The target is a bacterial MIP18 family-like domain-containing protein.

Target sequence: METCLREEHCLEVLKTCYDPELPVNIVDLGLIYACRLTKRPEGGHEVLVQMTLTAPGCPMSDQLKREVEEKLMDLSGVHRARVELVFDPPWDTSRMTEAARLQLGLM

Starting binder sequence: PSPERRRRFRRRRRYLYARLRRVFRRRYPGRLSDEELMALILAARIIVSILMENPDAELSEEDLEAILDAGMAEVRREARQ

In silico complex, binder last:
């Protein structure tokens, strides 16, 4: 029996998406502000991700947004995936996990 | 951009980041301050901007040192505001 789609399945997918400027996944870099699943009456789920960037104006932001949306759409049960770029509150380095520092090779 | 071009871009970025990191660690040994970490992040962004303009850009060790200095200068400029 397959398990129902849950937020943790989405977070695992997000961990495979990397920042376009740094060799760190976007979850450990602290870019994910929210991940919301909404079950559709017709079946399946809509996924909304609120994501920030390390600095506004990244020229690769659209490419990252599309990559995240595409990978989330690959999950069984996802009908629609949307990424909203948000900049309030601004990102800062305190949002990075210890894993992010290890991925940067800086420990 | 083609899948091949994207792979080349990622390879170039990873290579230049590894070299930037070595310059960075020599200058800032030990546990990083938030200022130093932010300088590295801004320097990495500069490298990406250069590669977007010229995917075949050649960067010397001197260039990487200048890029890191630019990142730190930007961090310090923002702190004064």

All structures and outcomes here come from model predictions, and none has been measured experimentally.

In the first step, the binder's Arg25 rests against the target's Leu106. Is binding impaired by R25M?

Prediction: No, it is preserved. Methionine only grazes Leu106, suggesting that this contact matters little. The starting binder remains the best design so far.

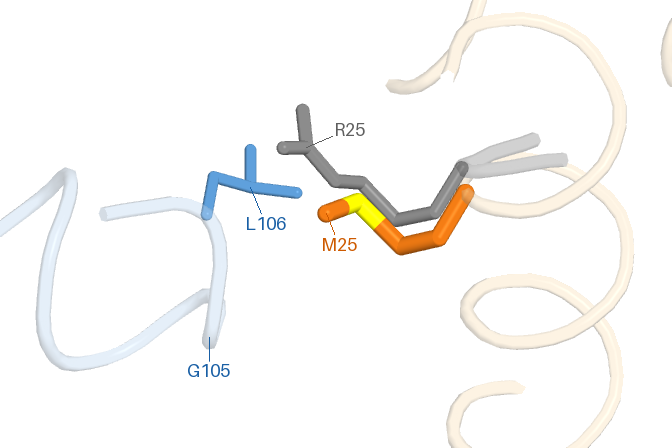
R25M beside the target's Gly105 and Leu106, with the old side chain gray, the new one orange and target residues blue. These views use one predicted model apiece and draw its polar contacts as dashes; only those that persist from model to model count as bonds in the text.

The binder's Asp34 hydrogen-bonds to the target's Thr93, while Arg45 forms a salt bridge with the target's Glu21 and hydrogen-bonds to its Pro56 and Gly57 backbone. If I introduce D34H and R45I, does binding go down?

Prediction: Yes, it drops, and the pair is discarded. The model cannot place the binder confidently. Isoleucine cannot supply arginine's charge or hydrogen bonds, a plausible cause, though histidine may contribute.

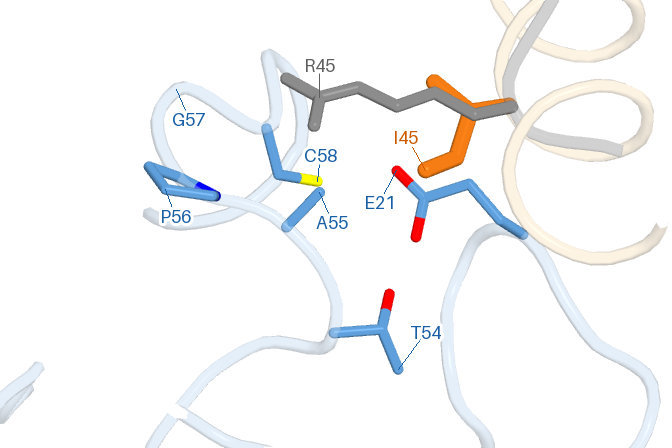
R45I near the target's Glu21 and Thr54 through Cys58.

The binder's Tyr17 touches the target's Pro23 and Leu104 and hydrogen-bonds to the Leu104 backbone; Val48 lies against the target's Glu21. Should a variant with Y17V and V48H bind worse?

Prediction: Yes, far worse, so neither is kept. No reliable arrangement emerges. Valine lacks tyrosine's reach and hydroxyl, and histidine may crowd position 48; either could be responsible.

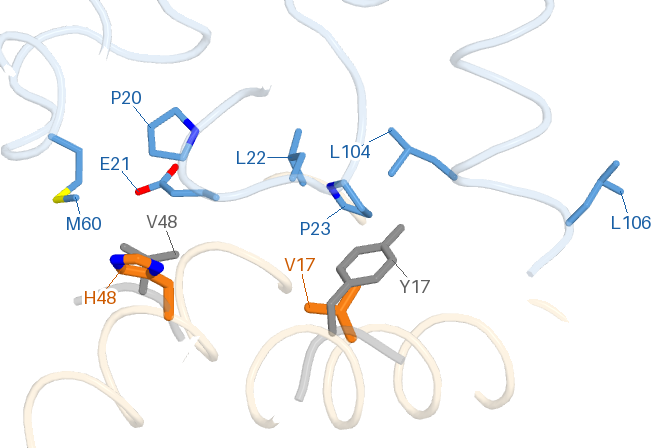
V48H and Y17V with the target's Pro20 through Pro23, Met60, Leu104 and Leu106.

The binder's Arg13 touches the target's Pro20 and Glu21 and hydrogen-bonds to the Pro20 backbone; Leu40 meets the target's Leu106. If R13M and L40M were made, would binding suffer?

Prediction: No, it would hold steady, and the starting binder stays. Met13 touches only Glu21, and Met40 still meets Leu106. The binder's Arg6, Arg10 and Arg45 gain contacts with the target's Gln63, Glu67 and Cys58, respectively, perhaps offsetting the lost hydrogen bond.

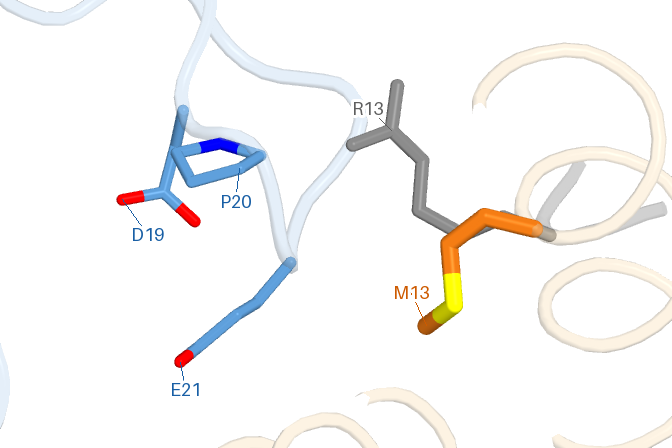
R13M beside the target's Asp19, Pro20 and Glu21.

Leu32, in a binder loop, also leans on the target's Leu106. Is binding impaired by L32F?

Prediction: No, it is about the same, and the mutation is not adopted. Phenylalanine keeps the contact, so either hydrophobic side chain seems adequate. The binder's Arg25 gains a hydrogen bond to the Leu106 backbone, while Arg13 leaves the target's Glu21.

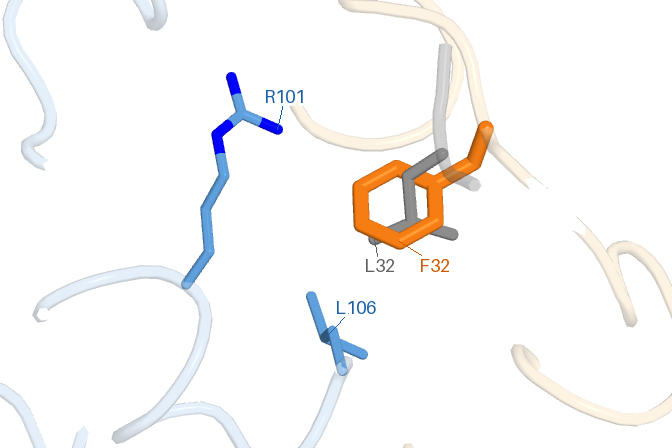
L32F near the target's Arg101 and Leu106.

The binder's Arg25 touches the target's Leu106, and Asp34 hydrogen-bonds to its Thr93. If I introduce R25V and D34L, does binding go down?

Prediction: Yes, sharply, and both are dropped. The binder's placement becomes uncertain. Leucine cannot make the side-chain hydrogen bond, and valine is a poor helix former, but this step cannot separate their effects.

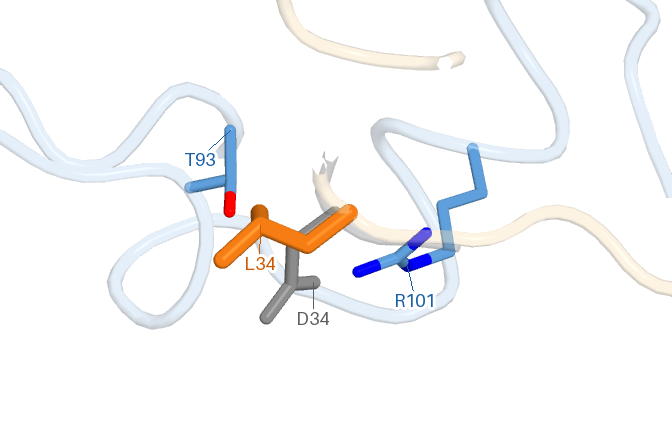
D34L near the target's Thr93 and Arg101, with the variant laid onto the earlier design's pose.

Leu42, in the binder's second helix, has no consistent contact with the target. Should the L42R variant bind worse?

Prediction: No, it should bind better, and it becomes the best design so far. Arginine hydrogen-bonds to the target's Thr54 backbone, and the binder's Ile41 now touches Thr54 too, although Arg13 leaves the target's Glu21. A long hydrogen-bond donor probably reaches a loop that leucine could not engage.

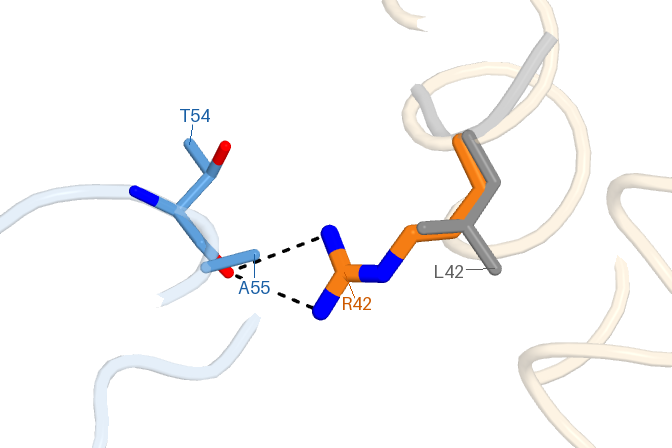
L42R beside the target's Thr54 and Ala55.

The binder's Arg21 lies against the target's Gly105. If R21N were added, would binding suffer?

Prediction: No, it would hold steady, so the L42R design stays. Asparagine only brushes the target's Leu104 through Leu106, and the binder's Ile41 loses Thr54. Arginine's length and charge appear dispensable here.

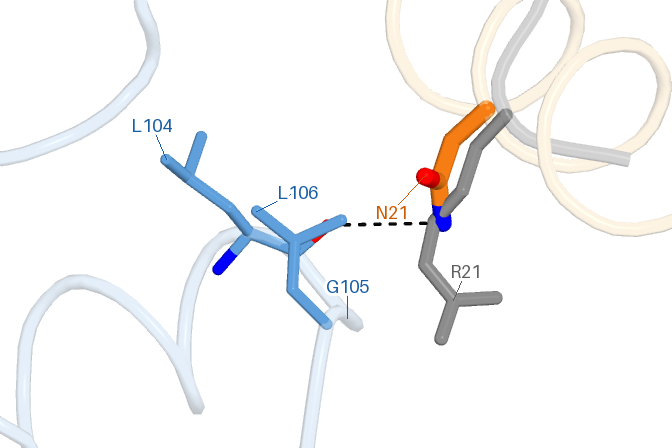
R21N near the target's Leu104, Gly105 and Leu106.

The binder's Leu40 sits against the target's Leu106. Is binding impaired by L40M alone?

Prediction: No, it is preserved, and Leu40 is retained. Methionine, similarly hydrophobic, keeps the contact. The binder's Asp34 and Ile41 lose their links to the target's Thr93 and Thr54, respectively, at no evident cost.

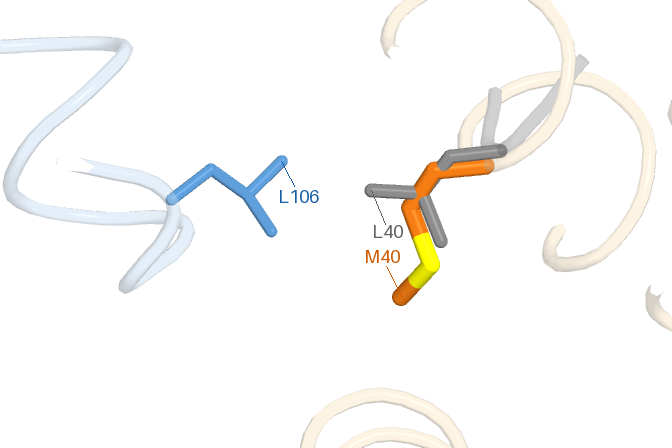
L40M beside the target's Leu106.

The binder's Met38 touches the target's Trp91, and Ile41 nestles among the target's Leu22, Thr54 and Trp91. If I introduce M38L and I41K, does binding go down?

Prediction: Yes, it falls steeply, and the pair is rejected. The model finds no dependable bound position. Putting lysine's charge into a largely hydrophobic patch is the likelier cause, although M38L is not tested alone.

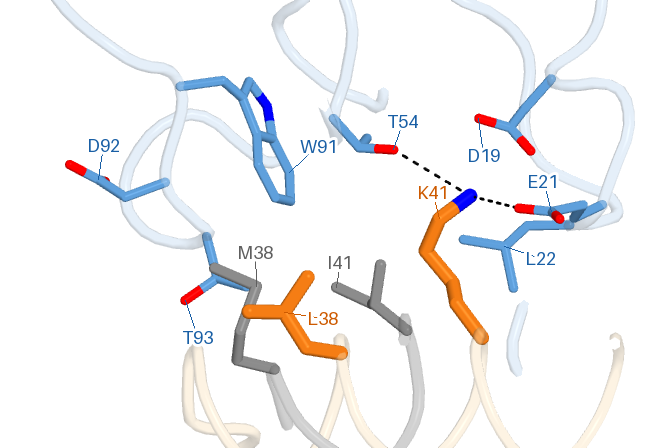
I41K and M38L with the target's Asp19, Glu21, Leu22, Thr54 and Trp91 through Thr93.

The binder's Tyr17 spans the target's Pro23 and Leu104, hydrogen-bonding to the latter's backbone, while Arg21 touches the target's Gly105. Should a variant with Y17I and R21A bind worse?

Prediction: Yes, worse than the best design so far, which stays. Ile17 keeps only Pro23, Ala21 skims the target's Leu104 and Leu106, and the binder's Ile41 loses Thr54. Since position 21 tolerates asparagine, suspicion falls mainly on losing tyrosine's ring and hydroxyl.

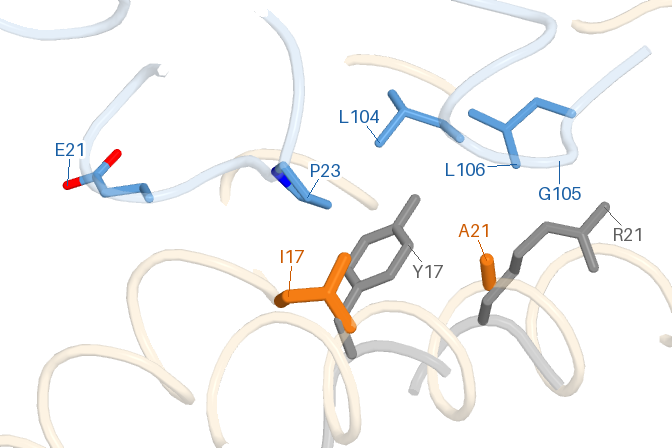
Y17I and R21A near the target's Glu21, Pro23 and Leu104 through Leu106.

The binder's Asp34 hydrogen-bonds to the target's Thr93. If D34N were made, would binding suffer?

Prediction: No, it would stay level, and Asp34 remains. Asparagine keeps the hydrogen bond, suggesting that a small polar group suffices without charge. The binder's Arg13 regains the target's Glu21, while Ile41 loses Thr54.

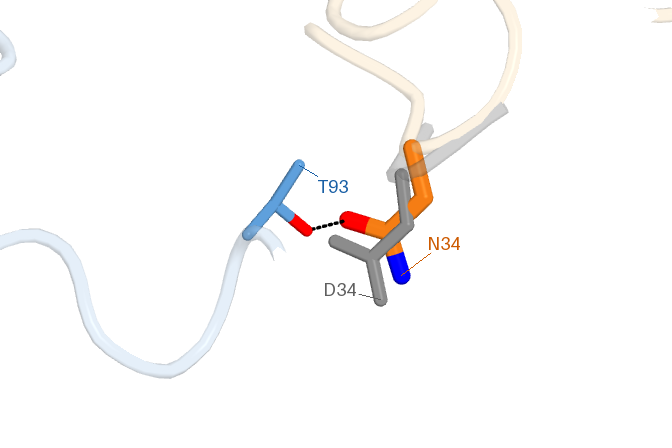
D34N beside the target's Thr93.

The binder's Arg14 makes no lasting target contact, and Leu37 touches the target's Thr93. Is binding impaired by R14Y and L37I?

Prediction: Not at all; it is enhanced, and both join L42R in the best design so far. Tyr14 settles against the target's Pro23, and Ile37 reaches both Thr93 and Leu106, which the binder's Phe24 and Leu40 no longer touch. Aromatic rings often pack well against proline, but either mutation could supply the gain.

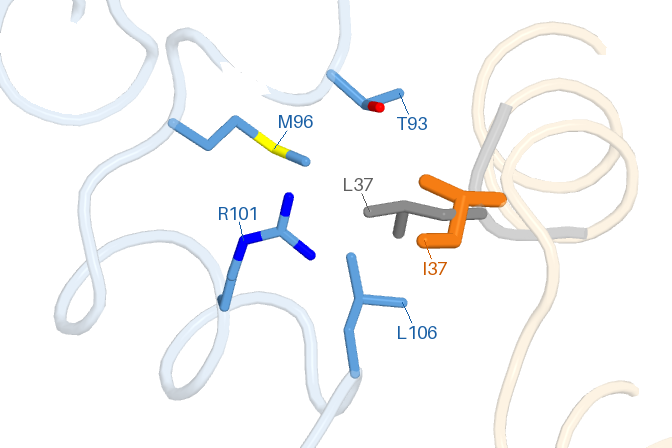
L37I among the target's Thr93, Met96, Arg101 and Leu106.

Arg6, early in the binder's first helix, has no regular partner on the target. If I introduce R6Y, does binding go down?

Prediction: Yes, it drops, so Arg6 stays. Tyrosine makes only glancing contact with the target's Met60 and Gln63. These contacts do not explain the loss.

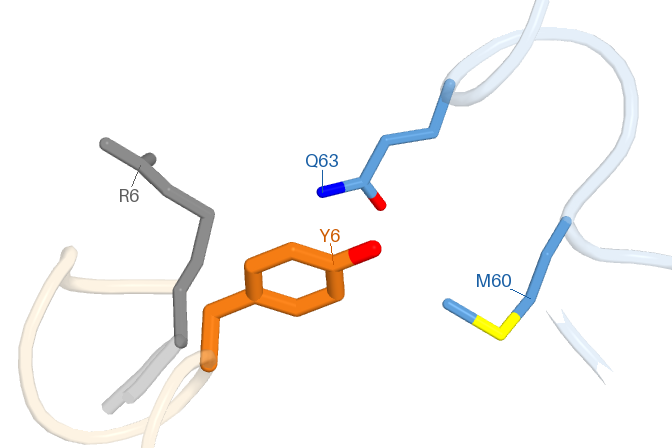
R6Y near the target's Met60 and Gln63.

The binder's Arg13 now touches the target's Pro20 and hydrogen-bonds to its Asp19 and Pro20 backbone. Should the R13A variant bind worse?

Prediction: No, it should bind far better, and it becomes the best design so far. Alanine scarcely meets Pro20, but the binder's Tyr14 takes up a hydrogen bond to the Asp19 backbone. The binder's Arg6 reaches the target's Gln63, and Arg10 forms a salt bridge with the target's Glu67. Those last contacts also appear with R13M and L40M without benefit, so the gain may depend on alanine leaving room for Tyr14.

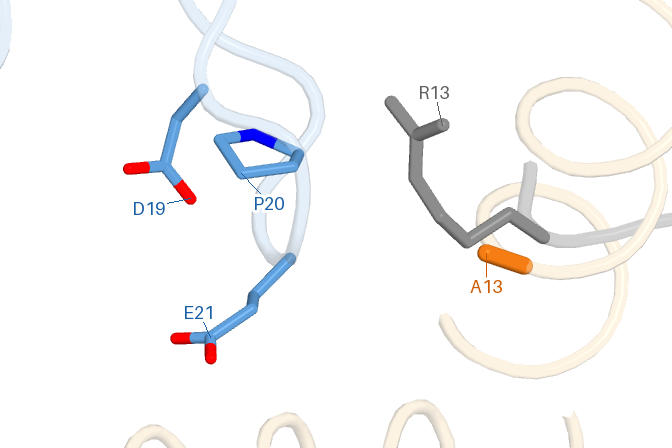
R13A beside the target's Asp19, Pro20 and Glu21.

The binder's Val48 fits against the target's Glu21 and Met60. If V48S were made, would binding suffer?

Prediction: Yes, it would suffer, and Val48 stays. Serine hydrogen-bonds to Glu21 but leaves Met60, as does the binder's Met52, and Ile41 loses Thr54. The binder's Arg31 and Asp34 gain salt bridges to the target's Glu98 and Arg101, respectively, which apparently cannot replace the hydrophobic packing.

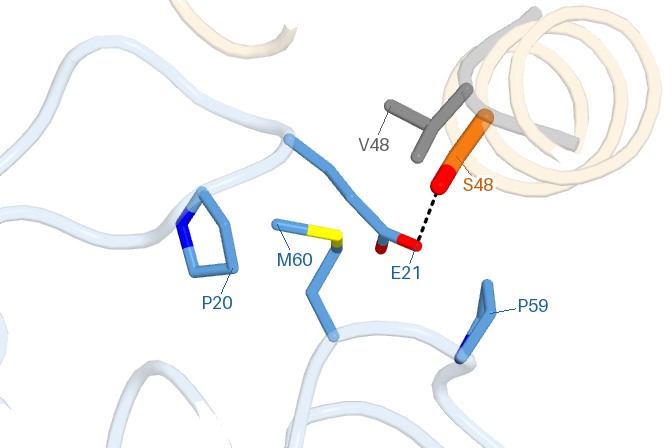
V48S near the target's Pro20, Glu21, Pro59 and Met60.

The best design overall carries R13A, R14Y, L37I and L42R. It is predicted to bind far better than the starting binder, with a confidently modelled interface.

Final binder sequence: PSPERRRRFRRRAYYLYARLRRVFRRRYPGRLSDEEIMALIRAARIIVSILMENPDAELSEEDLEAILDAGMAEVRREARQ

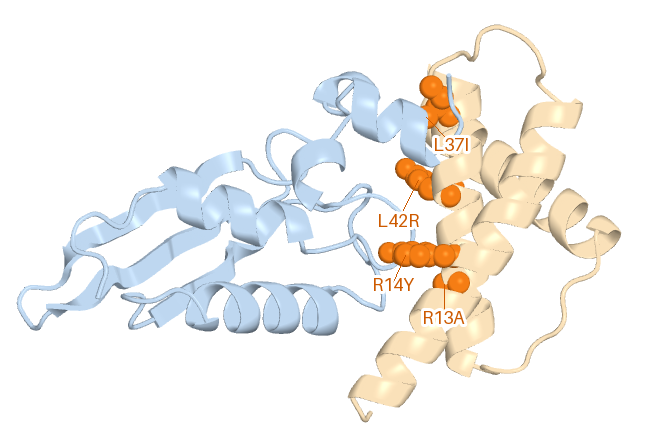
The final complex, with the target pale blue, the binder pale orange and side chains that differ from the start as orange spheres.

What does this target want from a binder?

On the binder's first helix, the predictions favor tyrosines at 14 and 17, covering the target's Leu22 and Pro23 and hydrogen-bonding to its backbone, beside a small residue at 13. Arg6 and Arg10 meet the target's Gln63 and Glu67.

On the second helix, they favor hydrophobic side chains: Ile37, Met38 and Ile41 across the target's Leu22, Trp91, Thr93 and Leu106, and Val48 and Met52, with the first helix's Phe9, around the target's Met60. Polar anchors complete the interface, with aspartate or asparagine at 34 facing the target's Thr93 and Arg45 pairing with its Glu21. Arginine is also favored at 42, although its hydrogen bond is not a steady feature of the final model. Positions 21, 25, 32 and 40 tolerate some variation.

The predictions argue against serine at 48 and tyrosine at 6. Less certainly, because these mutations come in pairs, they disfavor a charge at 41, a shorter side chain at 17, and replacing the polar anchors at 34 or 45 with hydrophobic residues.